The target was the transcriptional regulator CitB from Vibrio: MMELIDVLIVEDETSIADVHSFYLKQTARFRPVGVAQSINEARNMVRILKPKLIFLDNYLPDGRGIEFLKELTHQPQAPDVIFITAASDMETVREAVRCGVFDYLLKPIAYDRVQNSLERYLKYISSLRANDSVNQRHVDEPI

The starting nanobody, numbered sequentially along its chain, was: DVQLVESGGGLVQPGGSLRLSCAASESISDTEAMAWYRQGPGEQRELVAVILSPDDKRYADSVKGRFTISRDNAKNMVYLLMSNLRPEDTAVYYCNRLAGRPWGQGTQVTVSS

This is the structural model for those sequences.
């Protein structure tokens, strides 16, 4: 309950990955557990690190993040995804939304937009845990 | 910014053990995850072990139960204790921060009779 939320950053530009890592650490609620600079690295890291949340950039040296997102959705207990792409790529954004991403961010990335997304994610996770507790008690109690 | 130098590789027989060391040029925060990677001949570099905290260590399935990652923050060192080595463990081993670049030269581990 007081444990940090593990985040994998999938981004090939080191300076952008550093910014995301810094923003995550500022919250004191998220822990960046890795940075993958390719889809192949990301696949390997997801298996080992089992992150709860992924920051997924669409443009990577070995392919498109949207294709990796589709791969993830076929897994049981897939991580939640915040998808990142260029503002000119709204077709891909619509695809990502259909895949059920938690949120999307358009480059260039604004600090306030990232912060808002993370705050909404924390509320979302809290709501899931509260619903699980209420559901257990309601099953046990007659009405 | 931080330089990382790997050492401790060598030639060992199957079933043998090695301890790899990673010396950092300056102090690394104890909240910064440190990792060992390896790259076999003709293969892509793969994550092998991660230490997120003293009580949170994670391993590739291929090395679970045989490899142990550790760190000594007072000495700016990260270690990989490898035991029951197999020919498949032959690779150049690298240490890094999970957000870290560039890569060092690594240390060669060769498991052969």
């Amino acid at each position: 309950m007081m444990e940090l939320i593990d985040v994998l950053i999938v981004e090939d530009e080191t300076s952008i990955a550093d910014v995301h890592s810094f923003y995550l650490k500022q919250t004191a609620r998220f822990r960046p557990v890795g940075v993958a600079q390719s889809i192949n690295e990301a696949r390997n890291m997801v298996r080992i690190l089992k992150p709860k949340l992924i920051f997924l950039d669409n443009y990577l040296p070995d392919g498109r993040g949207i294709e990796f997102l589709k791969e993830l959705t076929h897994q049981p207990q897939a991580p939640d995804v915040i998808f990142i792409t260029a503002a000119s790529d709204m077709e891909t954004v619509r695809e990502a939304v259909r895949c059920g991403v938690f949120d999307y961010l358009l480059k260039p990335i604004a600090y306030d937009r990232v912060q808002n997304s993370l705050e909404r994610y924390l509320k979302y996770i809290s709501s899931l845990r509260a619903n699980d507790s209420v559901n257990q008690r309601h099953v046990d109690e007659p009405i | 910014d931080v330089q990382l130098v790997e050492s401790g590789g060598g030639l060992v027989q199957p079933g043998g053990s090695l301890r790899l060391s990673c010396a950092a040029s300056e102090s690394i925060s104890d909240t910064e995850a440190m990792a060992w990677y390896r790259q076999g001949p003709g293969e892509q570099r793969e994550l092998v072990a991660v230490i997120l905290s003293p009580d949170d260590k994670r391993y590739a399935d291929s090395v679970k139960g045989r490899f142990t990652i550790s760190r000594d923050n007072a000495k700016n060192m990260v270690y990989l204790l490898m035991s029951n080595l197999r020919p498949e463990d032959t690779a150049v081993y690298y240490c890094n921060r999970l957000a870290g670049r560039p890569w060092g030269q690594g240390t060669q581990v060769t498991v052969s009779s």

All structures and binding outcomes were computed, and none came from an experiment.

The first design carried R58→K in the binder's CDR2. R58 formed a salt bridge with target D6, lay near target R31, and both leaned on target L49 and hydrogen-bonded to its backbone. Predicted binding was reduced, and the complex could not be placed reliably. Lysine kept the charge, so the reach and multiple hydrogen-bond donors of arginine probably mattered.

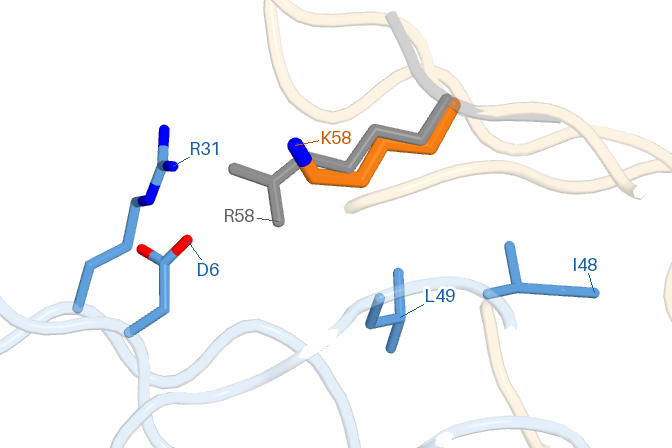
R58→K is shown beside target D6, R31 and L49, with the old side chain gray, the new one orange and target residues blue. Each close-up shows one of several predicted models, with close polar atoms joined by dashes; a bond that most other predictions lack is treated as absent in the text.

The next design combined L52→Q + A99→W. In CDR2, L52 rested against target R31 and V33, while A99 in CDR3 only grazed target T14, D18 and V35. The variant was predicted to bind far more weakly than the parent and had no dependable binding mode. Lost nonpolar contact at 52 or crowding at 99 could have been responsible.

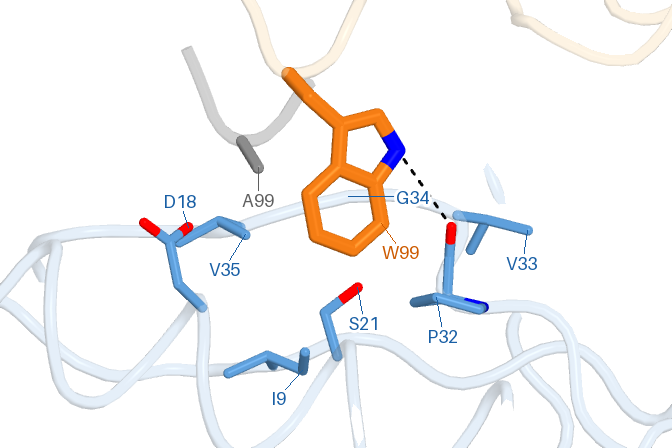
A99→W is shown among target D18, S21 and P32 to V35.

R58→Y + R101→N replaced the arginine paired with target D6 and a CDR3 arginine that hydrogen-bonded to target Q37. The predicted effect was strongly negative, and the new contacts were uncertain. Tyrosine could not have kept the salt bridge, although its share of the loss was not separable from that of the asparagine.

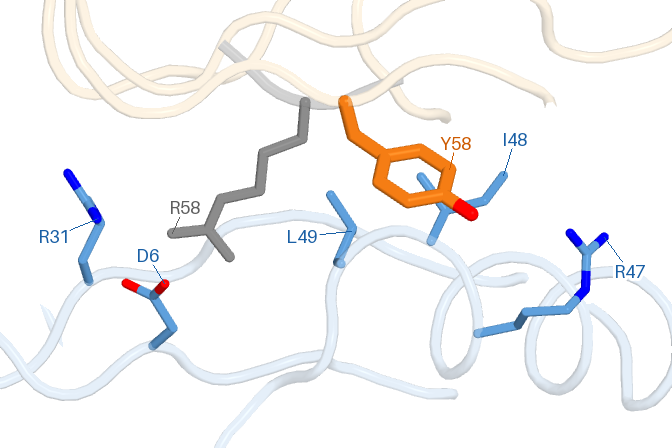
R58→Y is shown with target D6, R31 and R47 to L49.

L98→Y altered a CDR3 leucine that lay against target V33 and G34 and shared a backbone hydrogen bond with target V35. This design was predicted to bind more tightly and became the parent. Y98 retained only the contact with G34, so the contacts did not explain the gain. A flat ring may have suited the strand surface left open by that glycine.

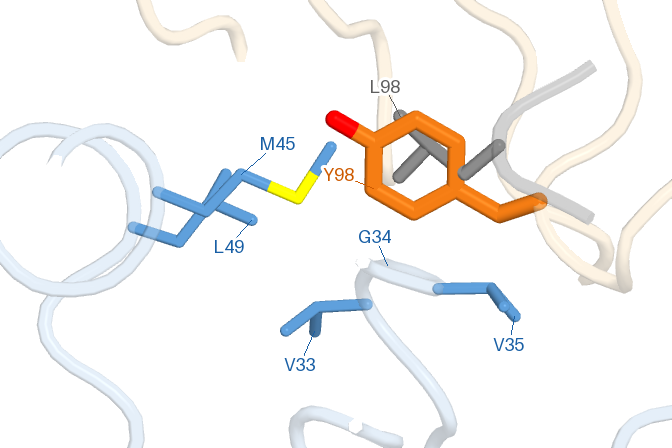
L98→Y is shown with target V33, G34 and V35.

On this parent, L52→Y put an aromatic ring in place of the leucine touching target R31 and V33. Predicted binding was sharply reduced. Y52 still met V33 and added a hydrogen bond to its backbone, but no longer lay against R31. The larger side chain may have fitted poorly in this parent's interface, at a cost that the hydrogen bond did not repay.

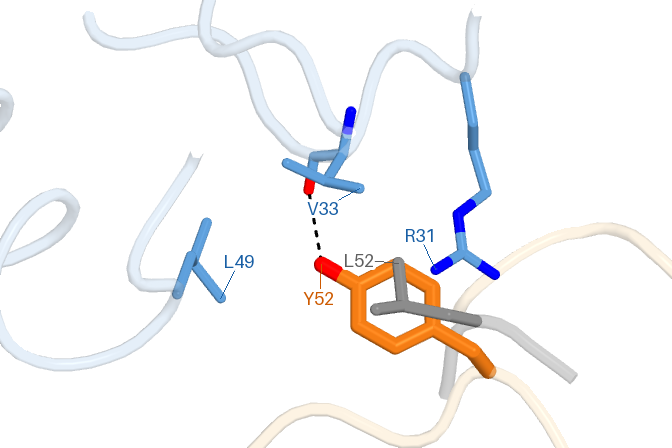
L52→Y is shown beside target R31, V33 and L49.

L52→E + A99→P changed the same leucine along with the alanine that lightly brushed target T14, A17, D18 and V35. The pair was expected to hurt binding severely, and no reliable arrangement of the complex emerged. A charge beside target V33 may have been unfavorable despite the nearby target R31, or proline may have distorted CDR3.

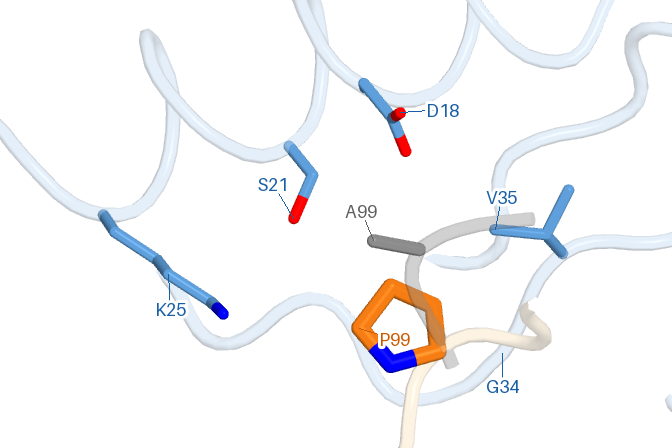
A99→P is shown near target D18, S21 and V35.

In D56→E + Y98→K, the original CDR2 aspartate formed a salt bridge with target R31 while lying close to target D6, and the tyrosine covered target G34. The design was predicted to bind worse. E56 reproduced both charge interactions, whereas K98 sat near the positive target K25. Binder Y37 also lost its contact with target M45, and binder R58 its packing against target L49. Repulsion at 98 was a plausible cause, though it was not isolated.

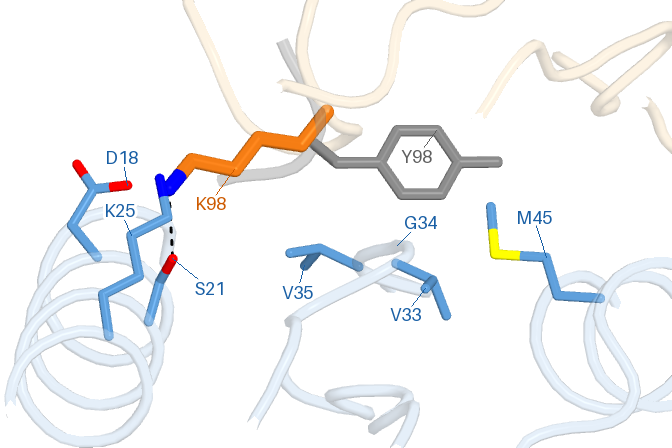
Y98→K is shown with target D18, S21, K25 and G34.

E32→V replaced the CDR1 glutamate that formed a salt bridge with target K25. The variant was predicted to bind much more weakly, and its position on the target was unresolved. Because valine cannot pair with lysine, this single substitution suggested that the salt bridge was an important anchor.

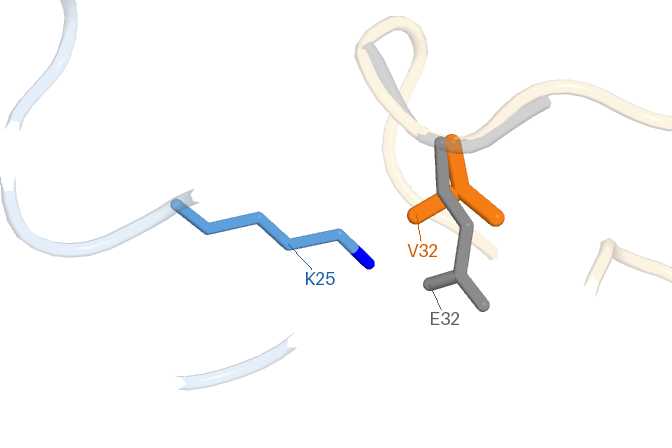
E32→V is shown opposite target K25.

A33→P changed the neighboring CDR1 residue, which made only glancing contact with target P32. Predicted binding was improved, and the substitution joined Y98 in the parent. The new proline rested against target R31. Its ring probably added a little contact surface and may have stiffened the loop next to binder E32.

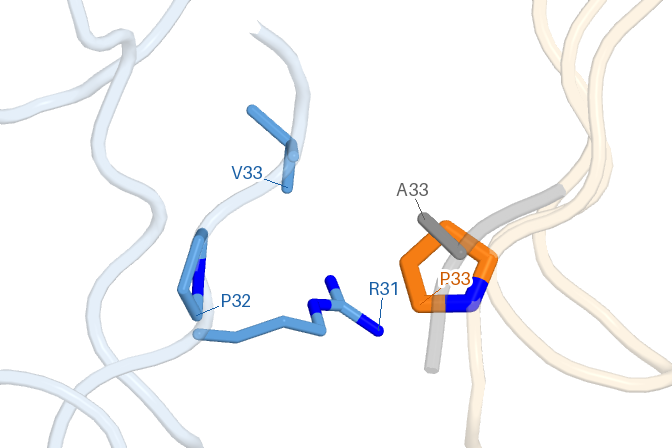
A33→P is shown alongside target R31, P32 and V33.

L52→Y was then tested with P33 present. Here the leucine touched target R31 and V33, and its backbone hydrogen-bonded to R31. The predicted effect was strongly negative. Y52 contacted V33 and bonded to its backbone, while binder P33, Y37 and V50 lost their packing against target R31, M45 and L49, respectively. Accommodating the ring in this parent apparently disturbed other parts of the interface.

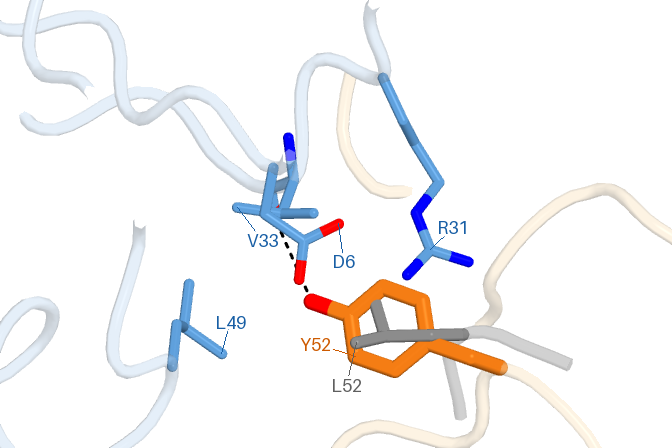
L52→Y is shown with target D6, R31, V33 and L49.

Y59→E + Y98→K replaced two tyrosines that made only faint contacts in this parent, Y59 of CDR2 with target I48 and Y98 with target K25. The design was predicted to bind more weakly. E59 stayed marginal, and K98 hydrogen-bonded to target S21 but again approached K25. Binder P33 and R58 no longer pressed against target R31 and L49. Charge repulsion or loss of the ring at 98 may have outweighed the new bond, although a cost from E59 could not be excluded.

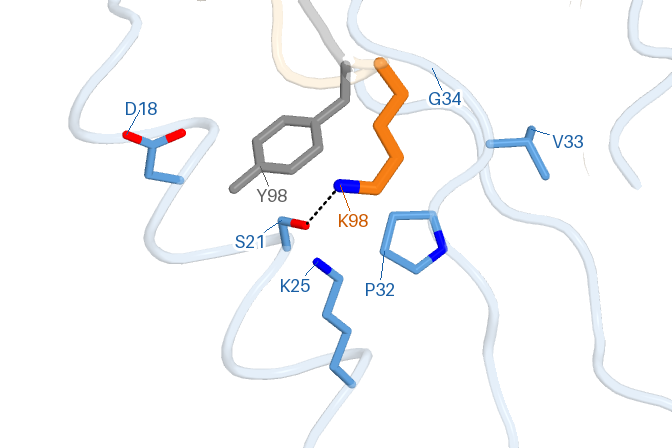
Y98→K is shown near target S21, K25 and P32 to G34.

P33→F + Y98→R exchanged the proline lying against target R31 and the tyrosine skimming target K25. Predicted binding was reduced. Yet F33 spread over target P32, V33 and G34, and R98 formed a salt bridge with target D18, hydrogen-bonded to target S21 and touched target V35. Binder A99 also reached target Q37, and the backbone of binder G100 bonded to target T14 and Q37. These gains did not explain the outcome, which may have reflected lost loop rigidity or the cost of burying polar groups.

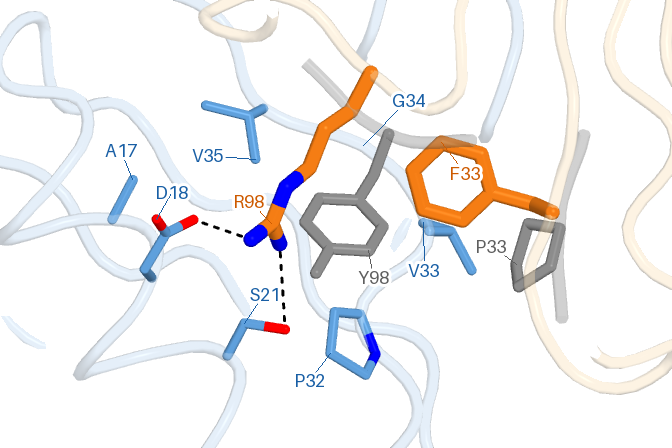
P33→F + Y98→R is shown with target D18, S21 and P32 to V35.

L52→Q + Y98→L altered the leucine beside target R31 and V33 and returned position 98, lightly touching target K25, to its starting residue. The variant was predicted to bind far worse, with no trustworthy placement. Both designs containing Q52 had fared badly, which cast suspicion on the glutamine, but this one also undid an earlier gain.

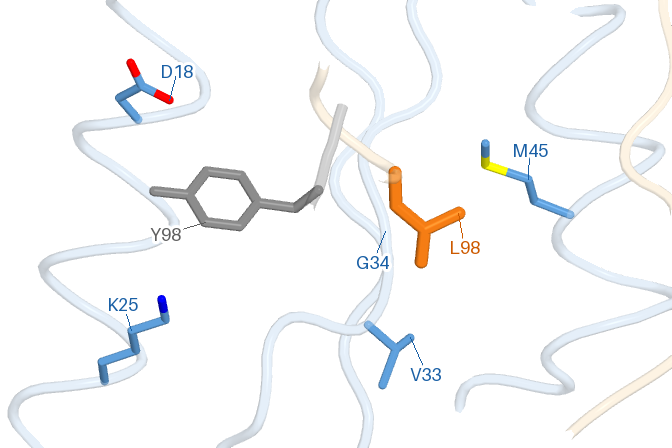
Y98→L is shown near target K25, V33 and G34.

T31→D changed a CDR1 threonine that had no persistent contact with the target. Predicted binding was essentially unchanged, and the parent was retained. D31 likewise found no partner, probably explaining the tolerance. Elsewhere, binder Y98 gained contacts with target G34 and V35, while binder P33 lost its contact with target R31.

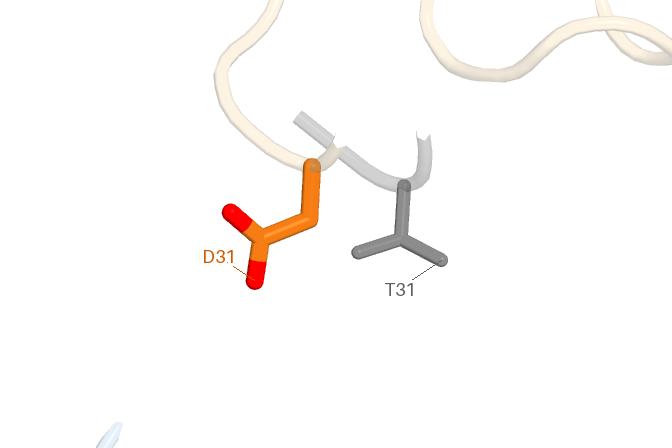
T31→D is shown with no target residue near enough to be drawn.

R58→W placed a bulky ring at the binder position that engaged target D6 and L49. It was expected to hurt binding greatly, and the complex was too uncertain to assign contacts. Together with the lysine and tyrosine designs, this suggested that neither charge nor bulk alone could replace arginine's combination of salt bridge, hydrogen bond and packing.

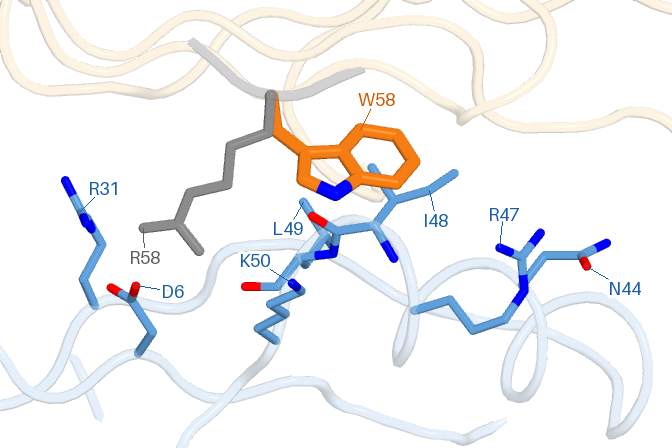
R58→W is shown laid onto the parent's pose, near target D6, R31 and L49.

In V50→F + A99→G, the original CDR2 valine contacted target L49, and the alanine lay against target V35. This design was predicted to bind better and became the parent. F50 spanned target V33 and L49, while G99 scarcely reached V35. Binder L52, Y37 and Q44 lost their contacts with target V33, M45 and N40, respectively, and binder R97 came near target K25. Fuller coverage of the hydrophobic patch by phenylalanine may have outweighed these costs, although the glycine could also have contributed.

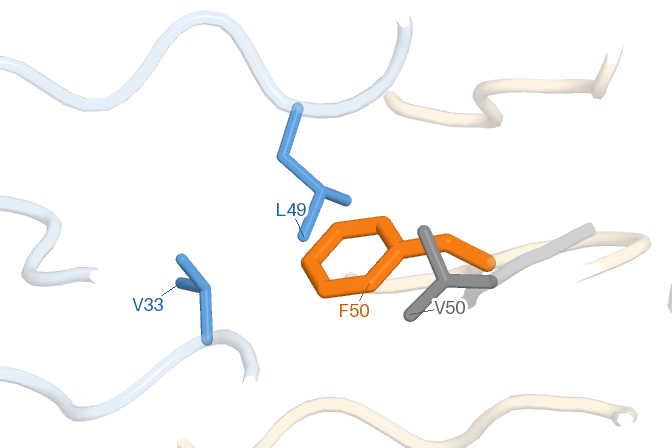
V50→F is shown with target V33 and L49.

T31→D + L52→Y was made on this parent, in which the backbone of binder T31 hydrogen-bonded to target R31 and L52 leaned on the same arginine. The predicted effect was neutral, so neither substitution was kept. D31 had no lasting contact, and Y52 stayed against R31. Binder Y37 and Q44 regained target M45 and N40, the backbone of binder L47 bonded to target N44, and binder R97 moved away from target K25. However, binder P33 and Y98 lost contact with target R31 and S21, respectively. Tyrosine had been costly at 52 twice before, so its tolerance here may have depended on F50 taking over target V33, though G99 or D31 could have played a part.

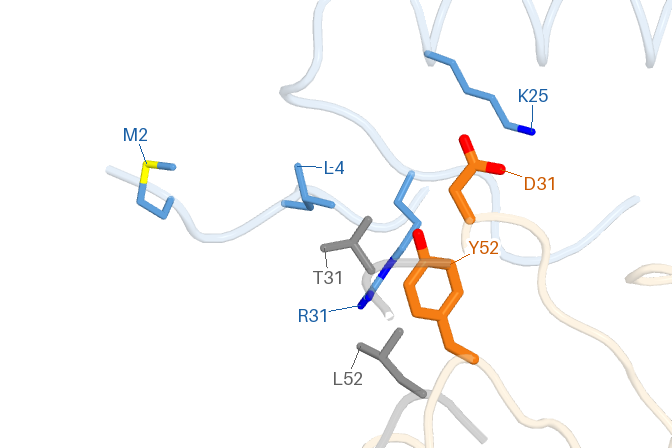
T31→D + L52→Y is shown with target M2, L4, K25 and R31.

The best design overall carried A33→P + V50→F + L98→Y + A99→G and was predicted to bind far more tightly than the starting nanobody: DVQLVESGGGLVQPGGSLRLSCAASESISDTEPMAWYRQGPGEQRELVAFILSPDDKRYADSVKGRFTISRDNAKNMVYLLMSNLRPEDTAVYYCNRYGGRPWGQGTQVTVSS

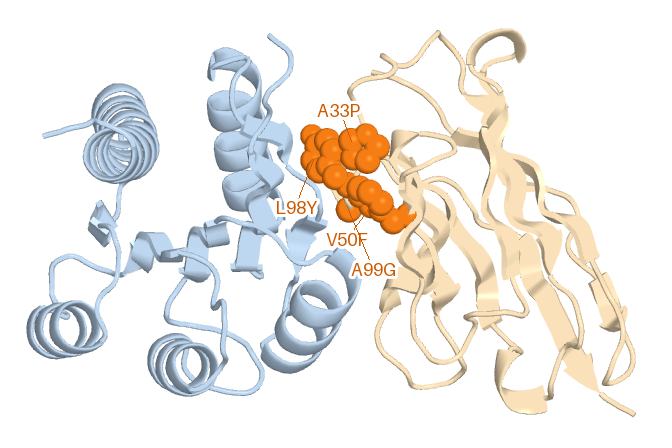
The whole complex is shown with the target pale blue, the binder pale orange and the substituted side chains as orange spheres.

In this confidently modelled interface, the predictions favored hydrophobic contacts flanked by specific charge pairs. Binder L47 and F50 covered the patch formed by target V33, M45, I48 and L49. Binder E32 paired with target K25, binder R58 with target D6, and binder R101 with target D18. Tyrosine was preferred at binder position 98, where it ultimately touched target S21, K25, P32, V33 and V35 and shared a backbone hydrogen bond with V35. Proline at 33 and leucine at 52 suited the surface of target R31, and a small residue suited 99.

The predictions argued against replacing binder E32 or R58. Less directly, because these came only in paired substitutions, they disfavored glutamine or glutamate at 52, a positive charge at 98, and tryptophan or proline at 99. Tyrosine at 52 was tolerated in only one setting, and additional contacts alone did not ensure better predicted binding.